Mutating a nanobody against a DUF7683 domain

The target is a DUF7683 domain-containing protein from Pirellulaceae, possibly a single domain of it: MKLERLIRGYDKHTEDVVCEYPLECVPLQEMAAIYPTENDPWMYDCYPINDDSERLLRVHNDFPDLEKDTTDFFIECEASFPVD

The starting binder is a nanobody, numbered sequentially along its chain: QVQLVESGGGLVQSGDSLRLSCTASGRIFRRYVMGWYRQAPGKRRELVADIYSGGITNYADSVKGRFTISRDNTKDTVYLQMNSLKPEDTAVYYCNARQIATGEDYWGKGTQVTVSS

Computed backbone of the complex, before any changes:
Amino acid sequence: MKLERLIRGYDKHTEDVVCEYPLECVPLQEMAAIYPTENDPWMYDCYPINDDSERLLRVHNDFPDLEKDTTDFFIECEASFPVD
Amino acid sequence: QVQLVESGGGLVQSGDSLRLSCTASGRIFRRYVMGWYRQAPGKRRELVADIYSGGITNYADSVKGRFTISRDNTKDTVYLQMNSLKPEDTAVYYCNARQIATGEDYWGKGTQVTVSS
């Protein structure tokens, strides 16, 4: 099983997924400190991007251009399994 | 508001299989942690299985290897495949949708599963 963390963007009106950005450089511990993660210390749930998480992304050079007028963004965790 | 509707419960014999379904309506299903809980008469409601948005699953020890949780985000539906059913699996099974970041926590009305020996 492989875990991949990403930023996922959802259109504000249709709620469709419109973009995904890999989240490669931000340490989990730093991200977990800015959200209520006491019952989800590995951040398997979805967390809305906020000003603190954007600042953290910038510090780690992991900051895509986020079009927040049309899109809601979340930090998410995907599990993937080998096909064979 | 999210509404959850369970189906698939019933009366079966020990060793039989059942598949429960729970369909969500309302806001975005994809971001919720979906789960199945059960409550037998005189007992506390207990977690049976849950599945996170990204596919990570957890199971109660008593059902590991017998039950499988899965989700279909295109149908806003979570499933519980229950194999090798035992009389001690008899309970009302409740669908749950939760999201930690928002504090949201929604419950279905439940579906009865009865396993006779």

All structures and binding effects described here are inferred by computation, and none is observed in an experiment.

Round 1 makes p.Gln99Leu in the binder's CDR3, and it comes out behind the reference, for now the starting design, in the prediction. Gln99 hydrogen bonds to the backbone of target Cys46. Leucine has no polar group to offer and only grazes target Asp45 and Cys46, so it appears to give up a bond without gaining useful packing.

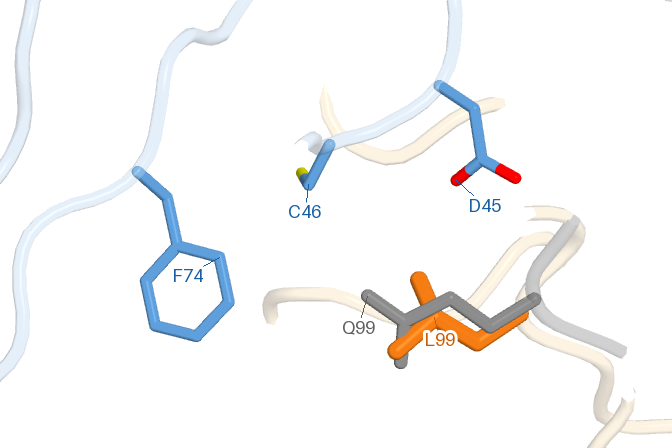
The site of p.Gln99Leu with target Asp45, Cys46 and Phe74; in close-ups the old side chain is gray, the new one orange and the target's residues blue. Only one of the repeated predictions is pictured each time, with dashes for its possible hydrogen bonds; the discussion ignores those that don't recur across predictions.

In round 2, p.Gly54Leu in CDR2 falls far behind in the prediction. Gly54 makes a backbone-to-backbone hydrogen bond with Ala79, on a target strand, while the mutant cannot be placed reliably on the target. Such a close approach of two main chains may leave little room for a side chain.

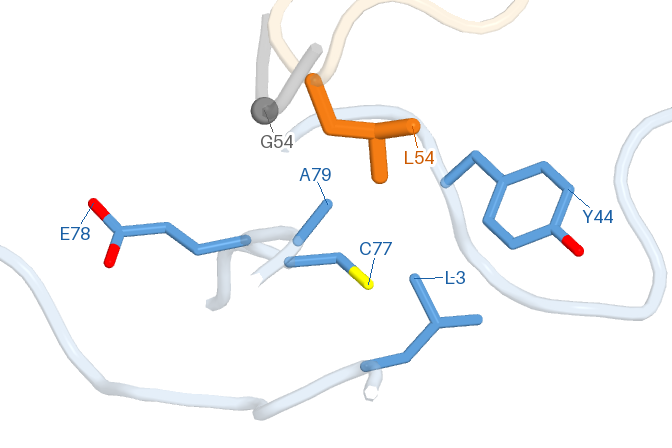
The site of p.Gly54Leu with target Leu3, Tyr44, Cys77, Glu78 and Ala79.

Round 3 tries p.Ile56Gly, also in CDR2, and the prediction puts it far behind. Ile56 rests against target Leu3 and Tyr44, and with glycine no dependable complex emerges. Removing the side chain probably empties a hydrophobic contact and may also loosen the loop.

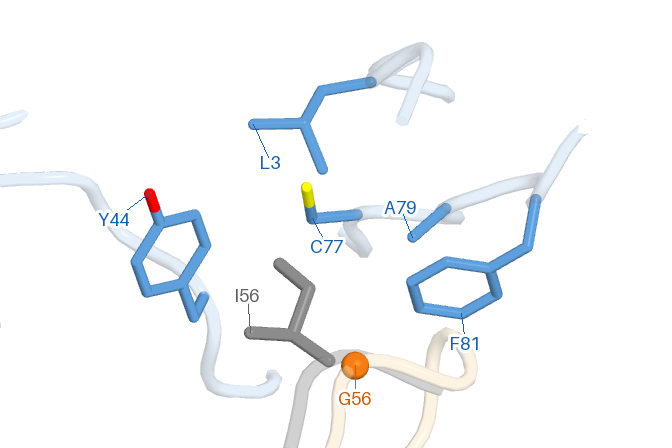
The site of p.Ile56Gly with target Leu3, Tyr44, Cys77, Ala79 and Phe81.

The CDR2 mutation of round 4, p.Ser53Asp, comes out far behind in the prediction. Ser53 only brushes target Cys46 and Glu76, and the mutant's placement is uncertain. A plausible cause is the new negative charge beside Glu76. Even a residue that contributes little can be costly to replace.

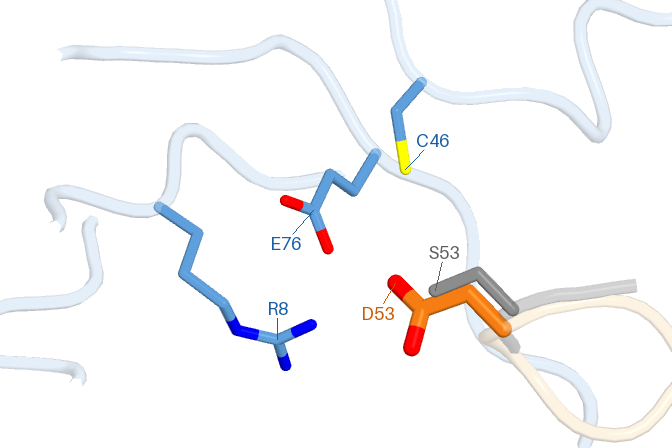
The site of p.Ser53Asp with target Arg8, Cys46 and Glu76.

Round 5 moves to CDR1 with p.Arg30Lys, which comes out about level in the prediction. Arg30 lies against target Tyr10 and Val17, but also brings its positive charge near target Arg8. Lysine keeps that like-charge pairing and loses the packing, which suggests the packing is worth little here. The reference stays.

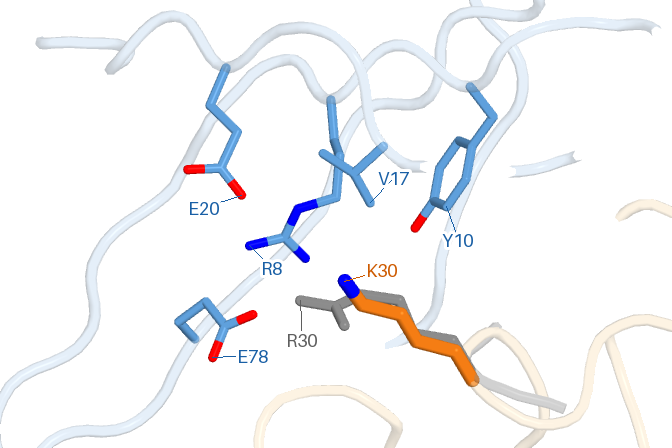
The site of p.Arg30Lys with target Arg8, Tyr10, Val17, Glu20 and Glu78.

Round 6 combines p.Ser53Gly with p.Ile100Thr in CDR3, and the pair roughly ties with the reference in the prediction. Gly53 has no lasting contact. Ile100 packs against target Asp40 and Asp45 and bonds to Asp45 through its backbone. Threonine keeps that bond, adds a side-chain hydrogen bond to Asp45, and packs against Asp45 and Tyr47. Elsewhere, binder Arg27 loses its salt bridge to target Glu15, and binder Arg30 leaves Val17. Gains and losses may cancel, and neither mutation is kept.

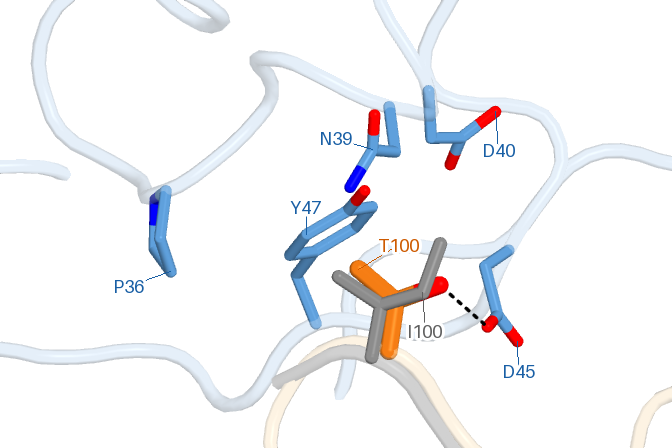
The site of p.Ile100Thr with target Pro36, Asn39, Asp40, Asp45 and Tyr47.

With p.Ile56Leu and the CDR3 mutation p.Ala101Asp, round 7 lands far behind in the prediction. The reference has Ile56 on target Leu3 and Tyr44, and Ala101 on target Tyr47, whereas the mutant has no trustworthy placement. Leucine branches differently from isoleucine, and aspartate adds charge near an acidic target loop. Either could be responsible.

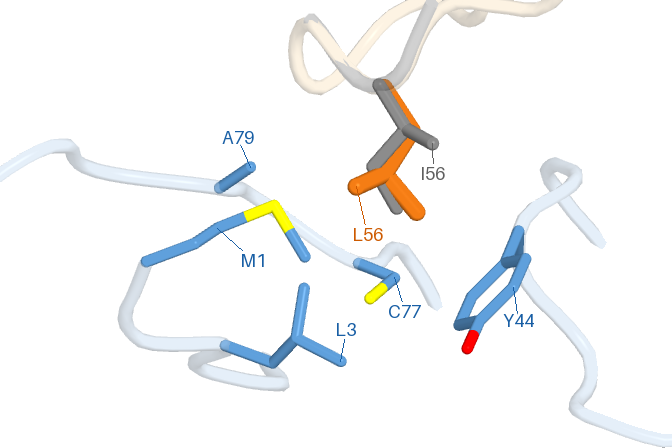
The site of p.Ile56Leu with target Met1, Leu3, Tyr44, Cys77 and Ala79.

Round 8 introduces p.Arg31Gly in CDR1 and finishes far behind in the prediction. Arg31 lies against target Tyr10, Cys46 and Phe74, a largely nonpolar patch, and makes no salt bridge. With glycine the modelled complex becomes unreliable, probably because nothing is left to cover that patch.

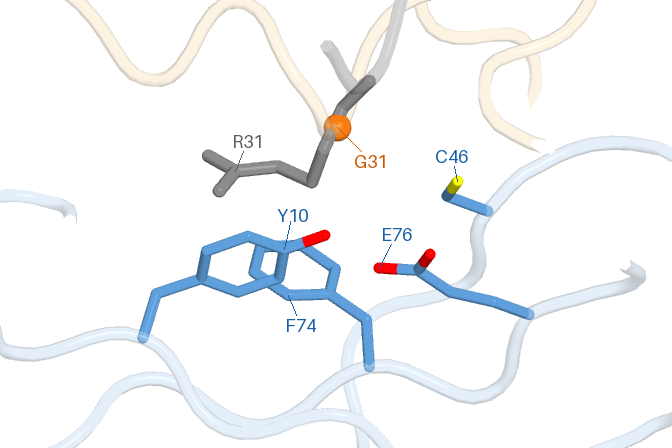
The site of p.Arg31Gly with target Tyr10, Cys46, Phe74 and Glu76.

In round 9, the prediction places p.Gly54Arg far behind. The backbone bond from Gly54 to target Ala79 again gives way to an uncertain arrangement. Since both a hydrophobic and a charged side chain fare badly, the likely problem is space, or a backbone shape that glycine adopts most easily.

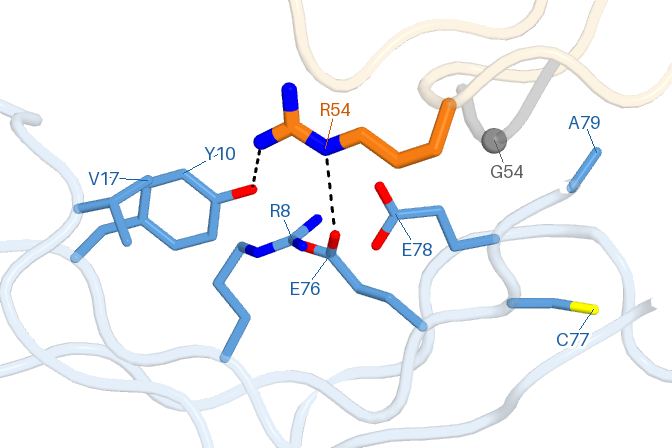
The site of p.Gly54Arg with target Arg8, Tyr10, Val17, Glu76, Cys77, Glu78 and Ala79.

Round 10 tests p.Gln99Arg, which comes out behind in the prediction. The glutamine's hydrogen bond to the target Cys46 backbone disappears, and arginine only skims target Asp45, Cys46 and Phe74. Having an aspartate nearby does not guarantee a salt bridge, and nothing seems to replace the lost bond.

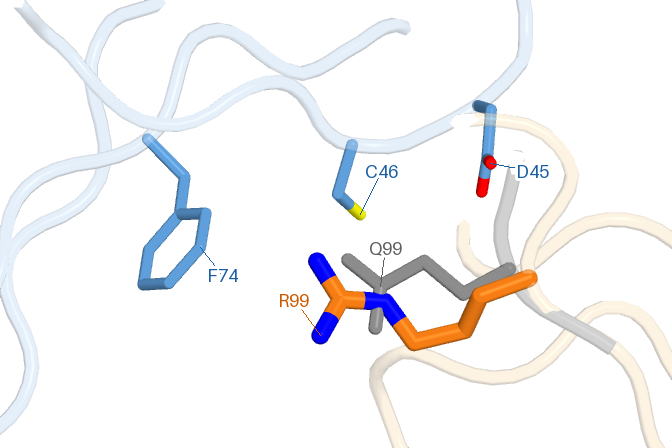
The site of p.Gln99Arg with target Asp45, Cys46 and Phe74.

Round 11 pairs p.Ile56Arg with p.Ala101Leu and ends far behind in the prediction. No credible placement shows what becomes of the contacts of Ile56 with target Leu3 and Tyr44, or of Ala101 with target Tyr47. Charge at a hydrophobic site and extra bulk against Tyr47 are both possible causes, and this round cannot separate them.

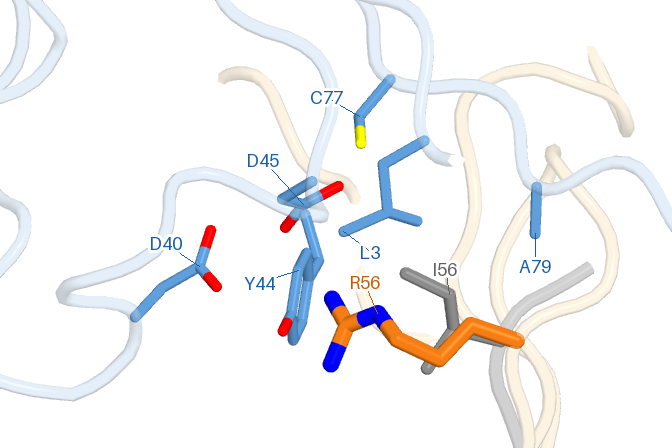
The p.Ile56Arg variant laid onto the earlier design's pose, with target Leu3, Asp40, Tyr44, Asp45, Cys77 and Ala79.

Round 12 makes p.Arg30Gln and p.Val33Arg, both in CDR1, and comes out ahead in the prediction. Neutral Gln30 removes the like-charge pairing with target Arg8, though it only lightly touches Arg8, Tyr10 and Val17. Arg33, like the valine before it, just grazes target Asp45. Relief of repulsion would fit the level result with lysine, but a positive charge near Asp45 could also help, so neither mutation can take the credit alone. Both enter the new reference.

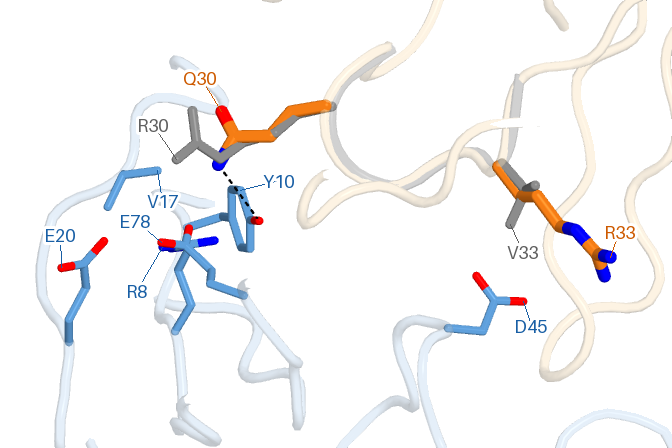
The sites of p.Arg30Gln and p.Val33Arg with target Arg8, Tyr10, Val17, Glu20, Asp45 and Glu78.

In round 13, p.Ile28Val in CDR1 together with p.Ser53Asp falls behind the new reference in the prediction. Ile28 packs against target Glu15, while the shorter valine holds no steady contact. Asp53 packs against target Cys46 but sits near the like charge of Glu76, supporting the inference from round 4. Binder Arg33 gains a salt bridge to Asp45, and binder Ile100 trades Asp40 for Tyr47. These shifts do not rescue the pair, and either mutation may contribute to the loss.

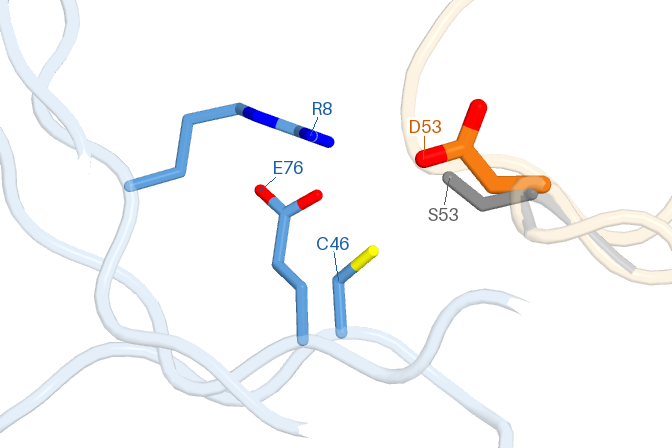
The site of p.Ser53Asp with target Arg8, Cys46 and Glu76.

Round 14 brings p.Arg31Ile, and the prediction puts it ahead. Isoleucine keeps the arginine's packing on target Tyr10 and Phe74, though not on Cys46. Taken with the glycine result, this suggests that the patch wants nonpolar bulk and has no need of the charge. Elsewhere in the binder, Gln30 settles on Tyr10, Arg33 forms a salt bridge with Asp45, Ile100 moves from Asp40 to Tyr47, and Arg27 loses its salt bridge to Glu15. Ile31 joins the reference.

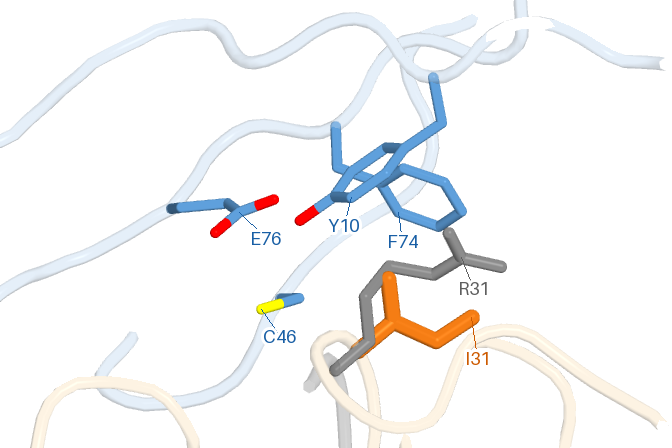
The site of p.Arg31Ile with target Tyr10, Cys46, Phe74 and Glu76.

Round 15 returns to p.Gln99Leu, which now comes out ahead in the prediction. The hydrogen bond to the target Cys46 backbone is lost as in round 1, but this time leucine packs against Cys46. Binder Ile31 also reaches Cys46, and binder Ile100 gains a backbone hydrogen bond to Asp45, while Arg33 loses its salt bridge. The binder now differs at positions 30, 31 and 33, and Leu99 may pay off because it can share a hydrophobic cluster with Ile31. The same mutation can thus be worth different amounts in different backgrounds. Leu99 is carried forward.

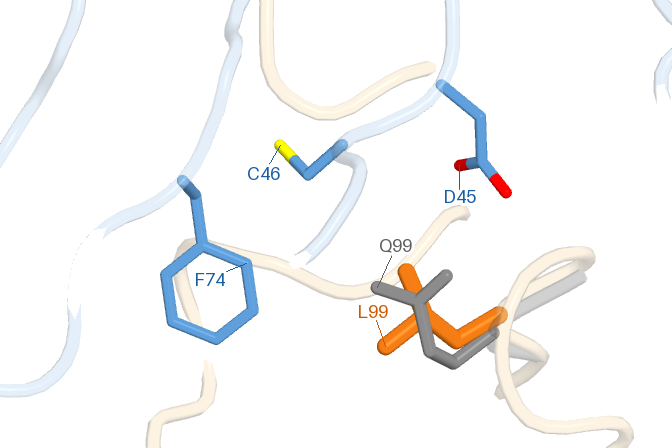
The site of p.Gln99Leu with target Asp45, Cys46 and Phe74.

In round 16, p.Ile100Phe drops far behind in the prediction. In the current reference, Ile100 packs against target Pro36 and Asp40 and bonds to Asp45 through its backbone. Phenylalanine loses that bond and makes only glancing contact with Pro36, Asp40, Asp45, Cys46 and Tyr47. The ring is probably too large to seat in this loop, where the smaller, beta-branched threonine seemed tolerated.

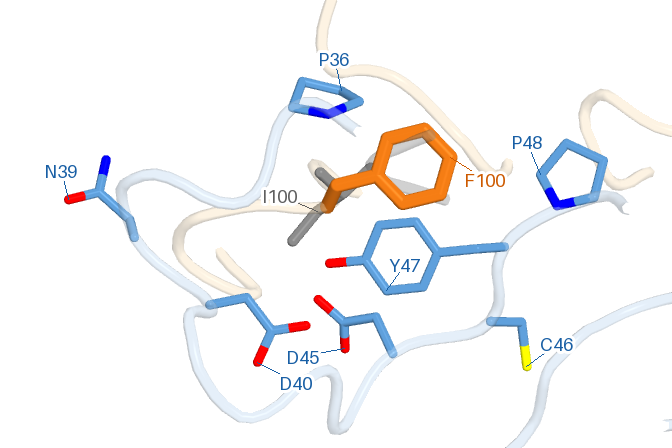
The site of p.Ile100Phe with target Pro36, Asn39, Asp40, Asp45, Cys46, Tyr47 and Pro48.

The best design overall is the reference from round 15, carrying p.Arg30Gln, p.Arg31Ile, p.Val33Arg and p.Gln99Leu. It comes out far ahead of the start in the prediction, and its interface is modelled with confidence. Its sequence is: QVQLVESGGGLVQSGDSLRLSCTASGRIFQIYRMGWYRQAPGKRRELVADIYSGGITNYADSVKGRFTISRDNTKDTVYLQMNSLKPEDTAVYYCNARLIATGEDYWGKGTQVTVSS

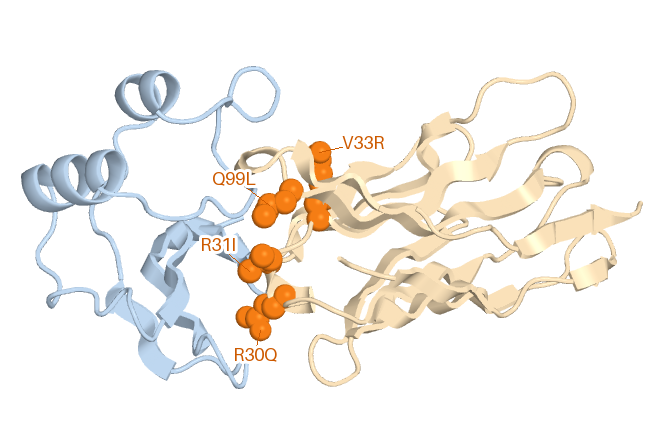
The whole final complex, with the target pale blue, the binder pale orange and the side chains that differ from the start shown as orange spheres.

Against this target, the predictions favor nonpolar cover for Tyr10, Cys46 and Phe74. Binder Ile31 provides it, joined on Cys46 by Leu99, which helps only in the later background. Binder Ile28 lies against target Tyr10 and Glu15, and Gln30 against Tyr10. A neutral residue at binder position 30 and arginine at 33 are favored as a pair.

In CDR2, the predictions favor glycine at 54 for the backbone bond to target Ala79, and isoleucine at 56 against target Met1, Tyr44 and Ala79. Binder Tyr52, never varied, rests on target Tyr44 and Asp45. In CDR3, they favor a compact, beta-branched residue at 100, with isoleucine packing against target Pro36 and Asp40 and bonding through its backbone to Asp45. Binder Ala101 sits on target Tyr47 and Pro48, though its replacements are tested only alongside changes at 56.

The predictions argue against large side chains at binder position 54, glycine at 31 or 56, a negative charge at 53 beside target Glu76, and phenylalanine at 100. Arginine at 99 is also disfavored in the starting background, the only one in which it is tried.